**Covering the strand face of a DUF5335 family protein with a nanobody**

The surface covered here is a face of neighboring β-strands with a charged loop at its edge. Greasy side chains lie exposed on the strands, with acidic, basic and polar ones among and around them. The target is a DUF5335 family protein from Oceanospirillaceae, and the binder is a nanobody. Every structure and outcome below is computed, not measured, and any of them may be mistaken.

Target sequence: MADIPIPETEWQSFCEQFSRQHHGWLVSLHQLATAELESASPAALFAGEQPLQEVREGNHAEHAELIITVGEGRDETSFLIEDAIAVYSLRRNDAHRGLRIDNRGGTSTLLEFRVPAAPELLDGLAESER

Starting nanobody: QVQLVESGGGLVQAGGSLRLSCAASGRTFSINAMGWFRQAPGKEREFVAAIELRKGSTYYADSVKGRFTISRDNAKNTVYLQMNSLKPEDTAVYYCAASRFYNISTREYHYDYWGQGTQVTVSS

Modelled complex:
Amino acid sequence: MADIPIPETEWQSFCEQFSRQHHGWLVSLHQLATAELESASPAALFAGEQPLQEVREGNHAEHAELIITVGEGRDETSFLIEDAIAVYSLRRNDAHRGLRIDNRGGTSTLLEFRVPAAPELLDGLAESER
Amino acid sequence: QVQLVESGGGLVQAGGSLRLSCAASGRTFSINAMGWFRQAPGKEREFVAAIELRKGSTYYADSVKGRFTISRDNAKNTVYLQMNSLKPEDTAVYYCAASRFYNISTREYHYDYWGQGTQVTVSS
Repeated sequence: MADIPIPETEWQSFCEQFSRQHHGWLVSLHQLATAELESASPAALFAGEQPLQEVREGNHAEHAELIITVGEGRDETSFLIEDAIAVYSLRRNDAHRGLRIDNRGGTSTLLEFRVPAAPELLDGLAESER
Repeated sequence: QVQLVESGGGLVQAGGSLRLSCAASGRTFSINAMGWFRQAPGKEREFVAAIELRKGSTYYADSVKGRFTISRDNAKNTVYLQMNSLKPEDTAVYYCAASRFYNISTREYHYDYWGQGTQVTVSS
């Protein structure tokens, strides 16, 4: 199972498509050191099971920034990932399970989907999007 | 847009107190945190204090801990900085700032909006 890198030249279109396809899906945001991704290291939780509103590029002239907006109404929160250098589509059992965003400062932000249990599971929704 | 208006600055003797206010207007529903920065002549702007508007969590620079208290009145979209035991080193222009974004890379709020500043002068 391998994560799929998204070329930086494609980030804008990827983020637009990702946001449309997953608008309102419950996501969680975690962060940990990039060097510790393959260990059982603790990750800081920034958002737990919140509806996704948008992932987009920021407007910084000198380096890439990504902005993730989760929540609804008054609970809407926007997170800025400064100096982004890589974006990966997270894959588990060939299903798209979220995003990994690395920054120059040596951290990785993980945006991960939550899927309802059967029988409420929309079997085609998450997997048909793959 | 968000506009920030500071008030409460002035001249005070060392050991005295001042209370600064910052009123926010406009699209304030998007603001996650508000805070205070200061800039003394010839120095860089430095962080003083901040408050998260939902959780109420507060943060202080080491140089002001125990002397300054940040608080909020959400009904008025206003934050306050109570400054006690003032020292000549506290002399600066104090700026209110507001943040829409939490910068997850630096683990600090990214301040998007700034007030015009209010002068605080502490005489010895």

Numbering simply counts along each chain, without an antibody scheme. In the starting design, CDR3 does most of the work. Binder Tyr102 packs on target Phe46 and Phe79, and binder Ile104 on target Phe46, Ile81 and Thr109. The backbones of both pair with the target's strand. Binder Phe101 covers target Ile67, Ser78 and Leu80, while binder Asn103, Ser105 and Arg107 add polar contacts. From CDR2, binder Arg54 reaches the charged loop at target Asp75. This design is the first incumbent.

Variant 1 carries p.Ile31Thr + p.Asn32Tyr + p.Asn103Gln. It is less likely to bind, by the model, so the incumbent stays. In CDR1, binder Ile31 has no steady target contact and Asn32 only grazes target Glu76, Thr77 and Ser78. In CDR3, binder Asn103 packs on target Leu80 and hydrogen-bonds to Glu82. The variant's own pose is too uncertain to read, and the old contacts do not show which edit hurts.

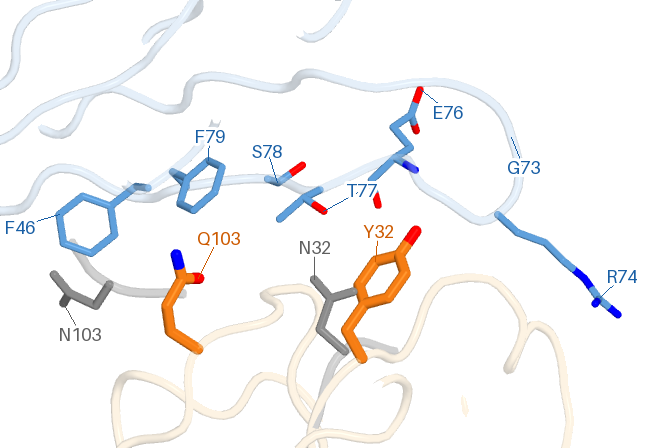
Edits p.Asn32Tyr and p.Asn103Gln, with the old side chains gray, the new ones orange and target residues including Glu76, Thr77 and Phe79 blue; the variant is laid onto the earlier pose. The close-ups each come from a single predicted structure, whose polar contacts are dashed; the description keeps to bonds found in a majority of the models.

Variant 2 combines p.Arg54His + p.Asn103Tyr + p.Ile104Leu. Predicted affinity decreases, and the incumbent is kept. The edits touch three working positions: binder Arg54 at target Asp75 and Thr77, Asn103 at target Leu80 and Glu82, and Ile104 on the greasy strand surface. Leucine is as greasy as isoleucine, so polarity does not explain the loss at 104. With no reliable new pose, the blame cannot be divided.

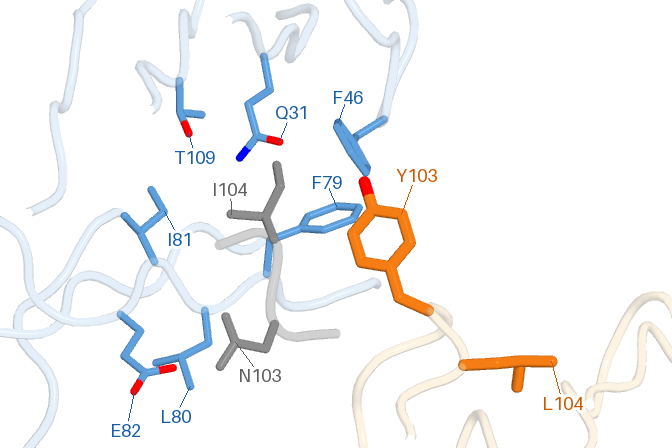
Edits p.Asn103Tyr and p.Ile104Leu beside target Phe46, Leu80, Ile81 and Glu82, with the variant laid onto the earlier pose.

Variant 3 brings together p.Asn32Tyr + p.Arg54Tyr + p.Ser105Tyr. It is inferior by the score, and nothing is carried forward. Binder Ser105, in CDR3, is small: it packs on target Glu82 and hydrogen-bonds to that residue's backbone and to target Asn103. Tyrosine is far bulkier and may not fit there, though the model settles on no pose that would show it, and the other two edits could share the cost.

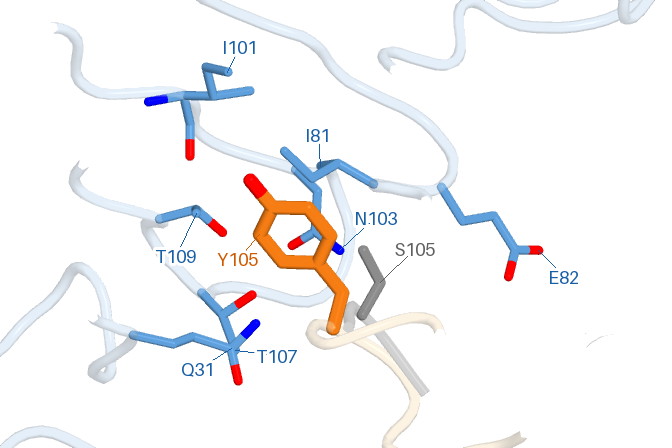
Edit p.Ser105Tyr beside target Glu82, Asn103 and Thr107, with the variant laid onto the earlier pose.

Variant 4 pairs p.Phe29Thr + p.His110Arg. Predicted affinity increases, and both edits enter the incumbent. Binder position 29, in CDR1, has no steady target contact before or after. At the far end of CDR3, binder His110 touches nothing steadily, whereas Arg110 forms a salt bridge with target Glu65 and packs on Leu80. The new charge pairing probably helps, but the edits are not tested separately.

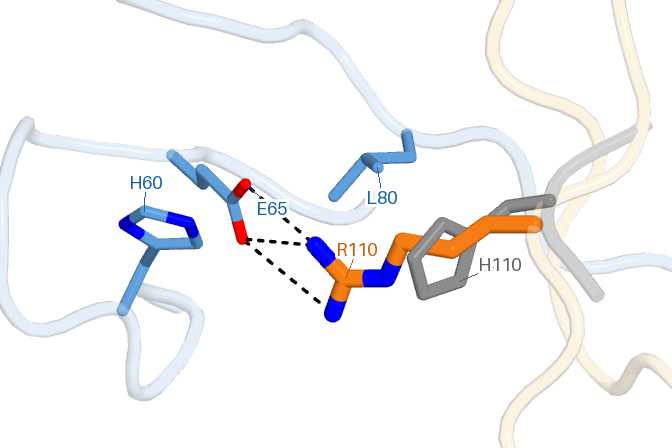
Edit p.His110Arg beside target His60, Glu65 and Leu80.

Variant 5 makes one edit, p.Arg100Val. Predicted affinity is essentially unchanged, so the incumbent remains. Binder Arg100, in CDR3, sits near target Arg56, a pairing of like charges. Valine removes that charge and only brushes target Ser78. The repulsion seems to cost little, or its relief is offset elsewhere.

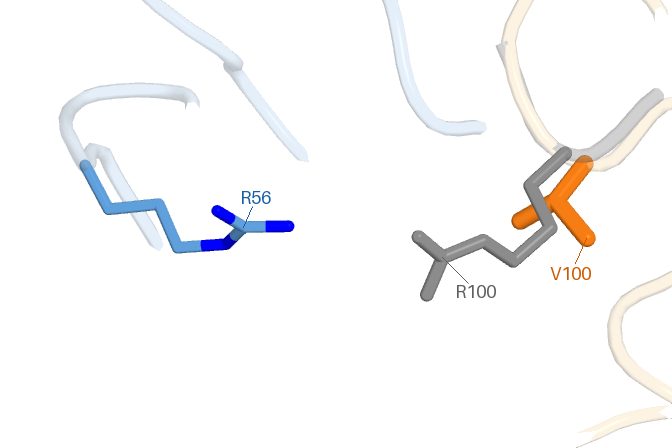
Edit p.Arg100Val beside target Arg56.

Variant 6 changes three neighbors: p.Asn103Tyr + p.Ile104Tyr + p.Ser105Leu. It is much less likely to bind, by the model, and is dropped. The edits replace binder Asn103's contacts with target Leu80 and Glu82, Ile104's packing on target Phe46 and Ile81, and Ser105's hydrogen bonds. Leucine's side chain cannot hydrogen-bond, which may matter at 105, but the three effects cannot be separated and the new pose is unclear.

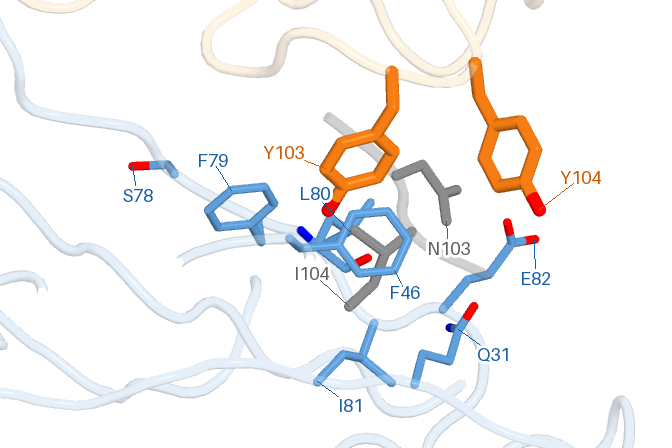
Edits p.Asn103Tyr and p.Ile104Tyr beside target Phe46, Leu80, Ile81 and Glu82, with the variant laid onto the earlier pose.

Variant 7 joins p.Arg100His + p.Tyr102Leu + p.Ile104Leu. By the score it is far inferior, and the incumbent holds. Binder Tyr102 packs on target Phe46 and Phe79, next to Ile104's patch. Leucine gives up the aromatic ring that faces those two phenylalanines, a likely part of the loss. No dependable contacts are available for the variant itself.

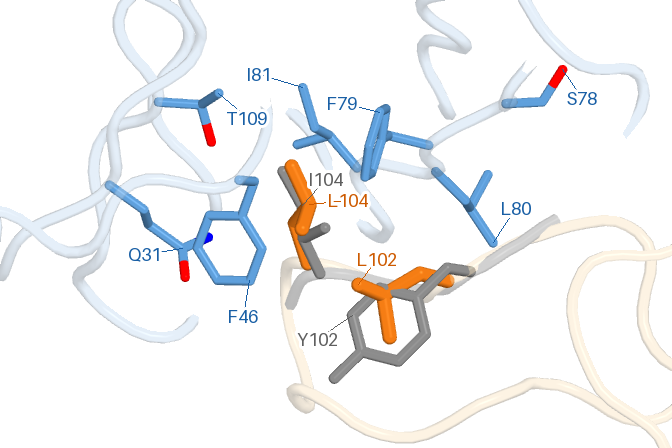
Edits p.Tyr102Leu and p.Ile104Leu beside target Phe46, Phe79, Leu80 and Ile81.

Variant 8 holds p.Ile104Tyr + p.Arg110Met. Predicted affinity decreases sharply, and neither edit is kept. Binder Arg110 has its salt bridge with target Glu65, which uncharged methionine cannot make. Binder Ile104 meanwhile loses its compact greasy side chain to a larger aromatic one. Either change could be responsible, and the model offers no firm pose to decide between them.

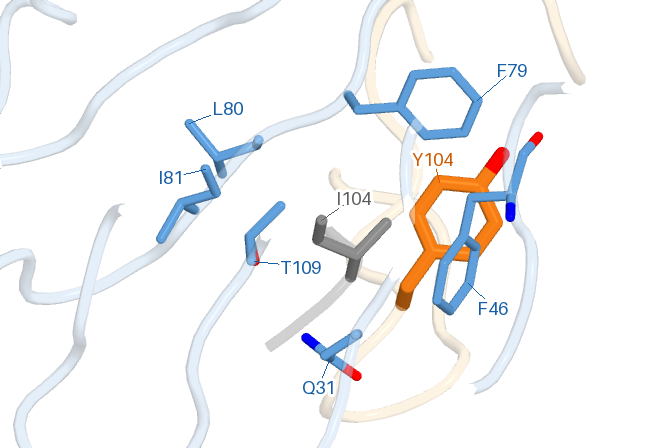
Edit p.Ile104Tyr beside target Phe46, Phe79, Leu80 and Ile81, with the variant laid onto the earlier pose.

Variant 9 tests p.Arg54Gln alone. The model sees no real difference, and the incumbent stays. Binder Arg54 now packs on target Arg74 and Asp75 and hydrogen-bonds to the backbone of Glu76. Gln54 still packs on Asp75, and it hydrogen-bonds to the backbones of Arg74, Asp75 and Glu76 and to Thr77. A neutral polar side chain apparently serves this loop about as well as a charged one.

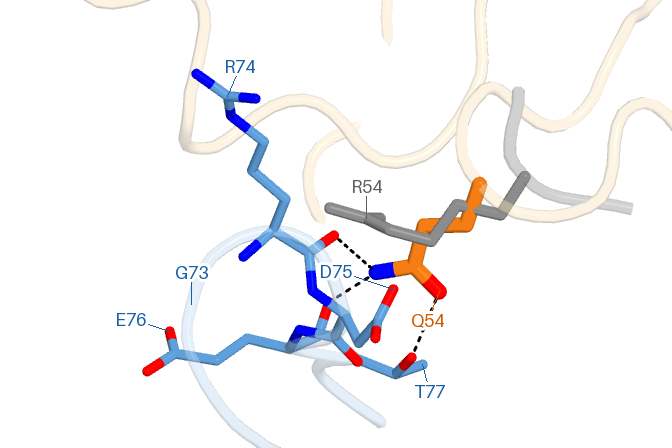
Edit p.Arg54Gln beside target Arg74, Asp75, Glu76 and Thr77.

Variant 10 includes p.Tyr102His + p.Ile104Ser + p.Arg107Ile. It is far less likely to bind, by the model, and goes no further. Binder Tyr102 and Ile104 both lie against target Phe46, as does Arg107, which also hydrogen-bonds to target Gln31. Serine offers little greasy surface in place of Ile104, and this probably contributes. The share of each edit remains unknown, since the resulting pose is not trustworthy.

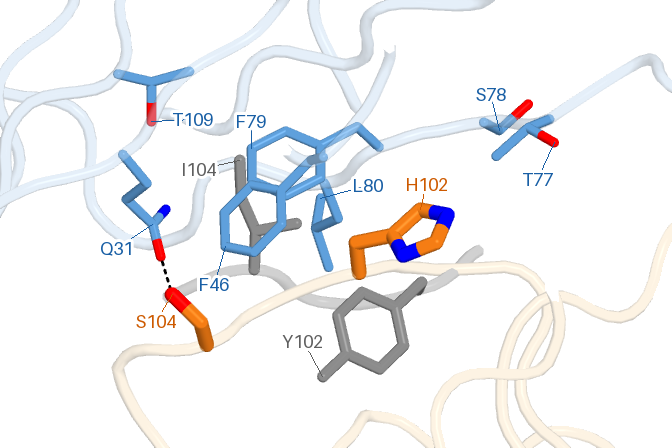
Edits p.Tyr102His and p.Ile104Ser beside target Gln31, Phe46, Phe79 and Leu80.

Variant 11 has p.Asn32Phe + p.Ser105Lys + p.Arg110His. A large drop in predicted affinity follows, leaving the incumbent in place. Binder Asn32 contributes only slight contact, but Ser105 hydrogen-bonds to target Asn103 and the backbone of Glu82, and Arg110 holds target Glu65. Lysine near target Glu82 might look favorable by charge, so charge alone does not explain the result; no reliable new contacts fill the gap.

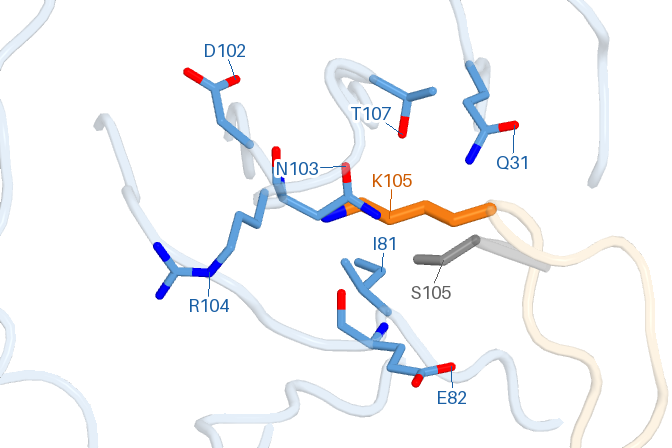
Edit p.Ser105Lys beside target Glu82, Asn103 and Thr107, with the variant laid onto the earlier pose.

Variant 12 consists of p.Arg54Tyr + p.Ile104Gln + p.Ser105Lys. It is inferior by a wide margin on the score, and the incumbent is unchanged. Gln104 places a polar side chain where binder Ile104 packs on target Phe46 and Ile81, a plausible penalty. The edits at 54 and 105 also alter contacting residues, and the model cannot place the new side chains with confidence.

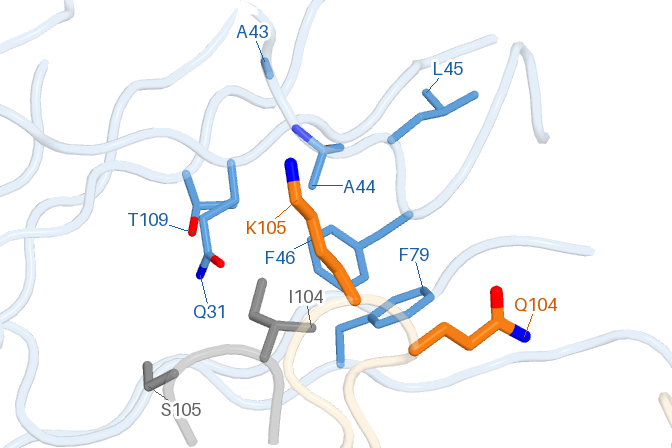
Edits p.Ile104Gln and p.Ser105Lys beside target Gln31, Ala44, Phe46 and Thr109, with the variant laid onto the earlier pose.

Variant 13 returns to binder position 100 with p.Arg100Ser. It scores level with the incumbent, which is retained. As with valine, the like charge near target Arg56 disappears and the new side chain only skims target Ser78. The position appears tolerant, probably because neither the arginine nor its replacements make a strong contact.

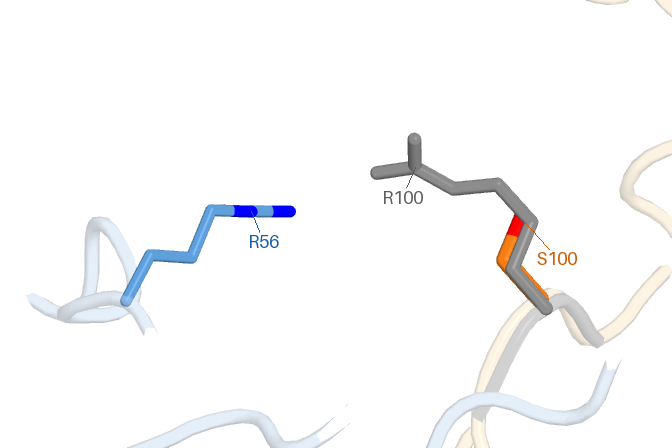
Edit p.Arg100Ser beside target Arg56.

Variant 14 couples p.Arg54Asn + p.Asn103Val. Predicted affinity barely moves, and the incumbent stands. Asn54, shorter than arginine, only lightly meets target Arg74, Glu76 and Thr77. Val103 keeps the packing on target Leu80 and adds packing on Glu82, but loses the hydrogen bond there. Binder Ser105 also loses its hydrogen bonds, while Ile104 gains packing on target Gln31. These gains and losses may roughly cancel.

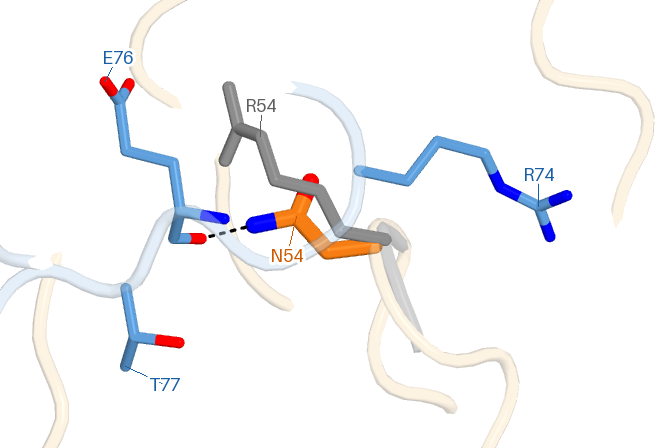
Edit p.Arg54Asn beside target Arg74, Glu76 and Thr77, with the old binder laid onto the new pose.

Variant 15 makes only p.Ser105Asn. It is superior by the score and becomes the incumbent. Asn105 retains the hydrogen bonds to target Asn103 and the backbone of Glu82, and adds one to target Thr107. Asparagine is polar like serine but slightly longer, which probably lets it reach the extra partner. Here the gain belongs to this edit alone.

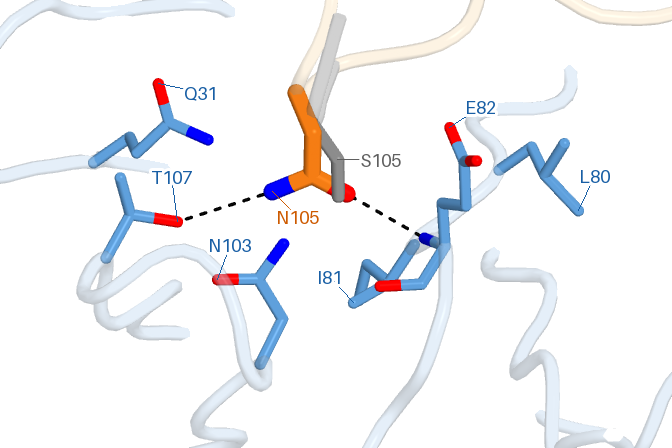
Edit p.Ser105Asn beside target Glu82, Asn103 and Thr107.

Variant 16 unites p.Asn32Lys + p.Arg54His + p.Phe101Tyr. It is more likely to bind, by the model, and all three edits are carried forward. Binder Tyr101 keeps Phe101's packing on target Ile67 and Ser78, adds Leu80, and hydrogen-bonds to target Arg56, probably thanks to its hydroxyl. His54 packs on target Arg74 and hydrogen-bonds to its backbone and to Asp75, but gives up Arg54's bond to Thr77. Lys32 merely grazes target Glu76. The credit remains shared.

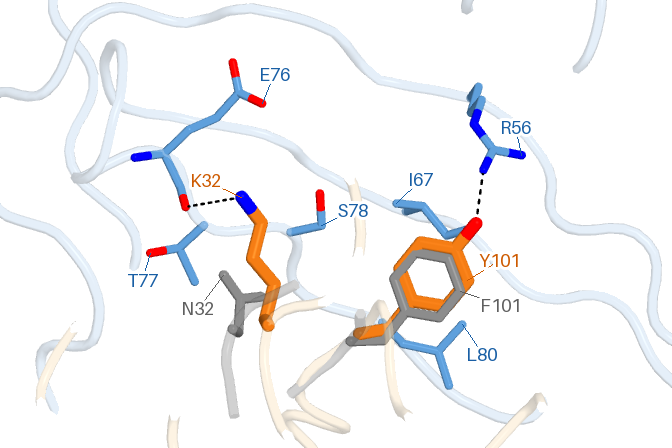
Edits p.Asn32Lys and p.Phe101Tyr beside target Arg56, Ile67, Glu76 and Leu80.

Variant 17 applies p.Lys32Asn + p.Arg100Val + p.Asn103Tyr. Predicted affinity increases again, and the incumbent takes all three, restoring the original Asn32. Binder Tyr103 packs on target Leu80 and Glu82, giving up Asn103's hydrogen bond; its broad ring may suit this spot. Elsewhere, binder Arg27 gains a salt bridge with target Glu54 and Thr29 a hydrogen bond to Glu76, while hydrogen bonds from Ile104's backbone and Arg107 to target Gln31 vanish. No single edit can claim the result.

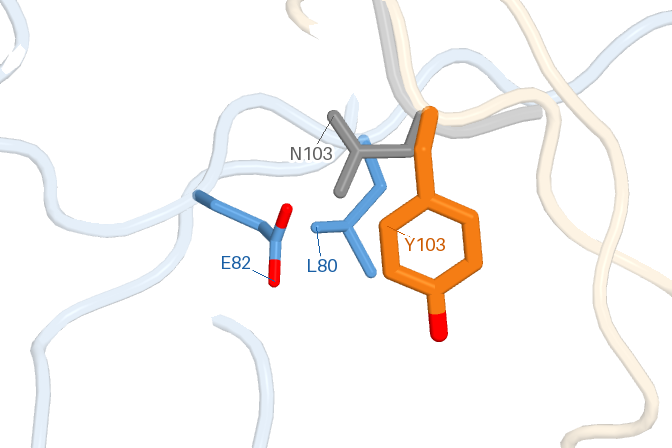
Edit p.Asn103Tyr beside target Leu80 and Glu82.

Variant 18 tests p.Arg110Pro by itself. Predicted affinity falls steeply, and the edit is rejected. In the incumbent, binder Arg110 now forms its salt bridge with target Glu82 instead of Glu65. Proline has no charge to replace it, a likely reason for the loss, though the variant's pose is too unsure to confirm this.

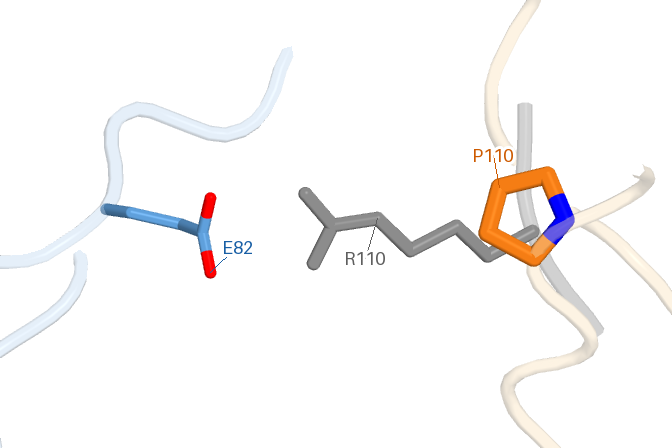
Edit p.Arg110Pro beside target Glu82, with the variant laid onto the earlier pose.

The overall best is therefore the design from variant 17, far superior to the start by the score. It differs at seven binder positions: Thr29, His54, Val100, Tyr101, Tyr103, Asn105 and Arg110.

Final nanobody: QVQLVESGGGLVQAGGSLRLSCAASGRTTSINAMGWFRQAPGKEREFVAAIELHKGSTYYADSVKGRFTISRDNAKNTVYLQMNSLKPEDTAVYYCAASVYYYINTREYRYDYWGQGTQVTVSS

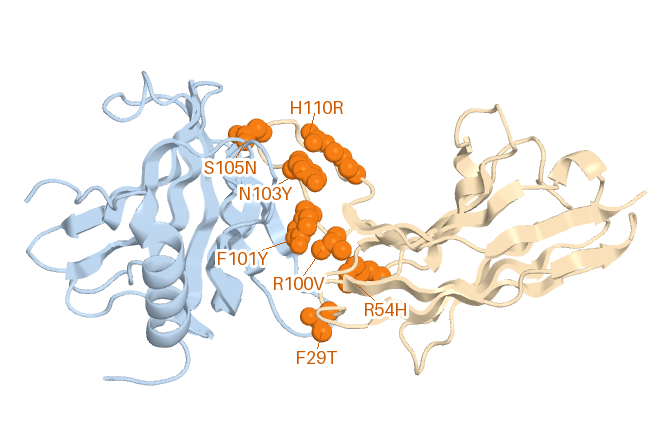
The whole final complex, with the target pale blue, the binder pale orange and the side chains that differ from the start shown as orange spheres.

**What this target wants from a binder**

The predictions favor a CDR3 that lays greasy and aromatic side chains on the strands and surrounds them with well-placed polar ones. Binder positions 102 and 104 appear central: tyrosine and isoleucine persist there, and every variant that replaces either one loses, though always alongside other edits. Tyrosine at 101 looks useful for combining packing with a hydrogen bond to target Arg56, but it is untested alone.

At 105, a modest polar side chain is favored. Asparagine improves on serine by itself, while tyrosine, leucine and lysine appear only in losing combinations. At 110, a positive charge facing target Glu65 or Glu82 is the safest choice: proline alone is very costly, and methionine and histidine also occur in poor variants.

Position 103 depends on its surroundings, since tyrosine appears in both losing and winning combinations. Position 54 accepts several polar side chains near the charged loop, while tyrosine there appears only in losing sets. Position 100 is forgiving of valine and serine. The main thing to avoid, on these predictions, is disturbing the 102 and 104 core or removing the charge at 110.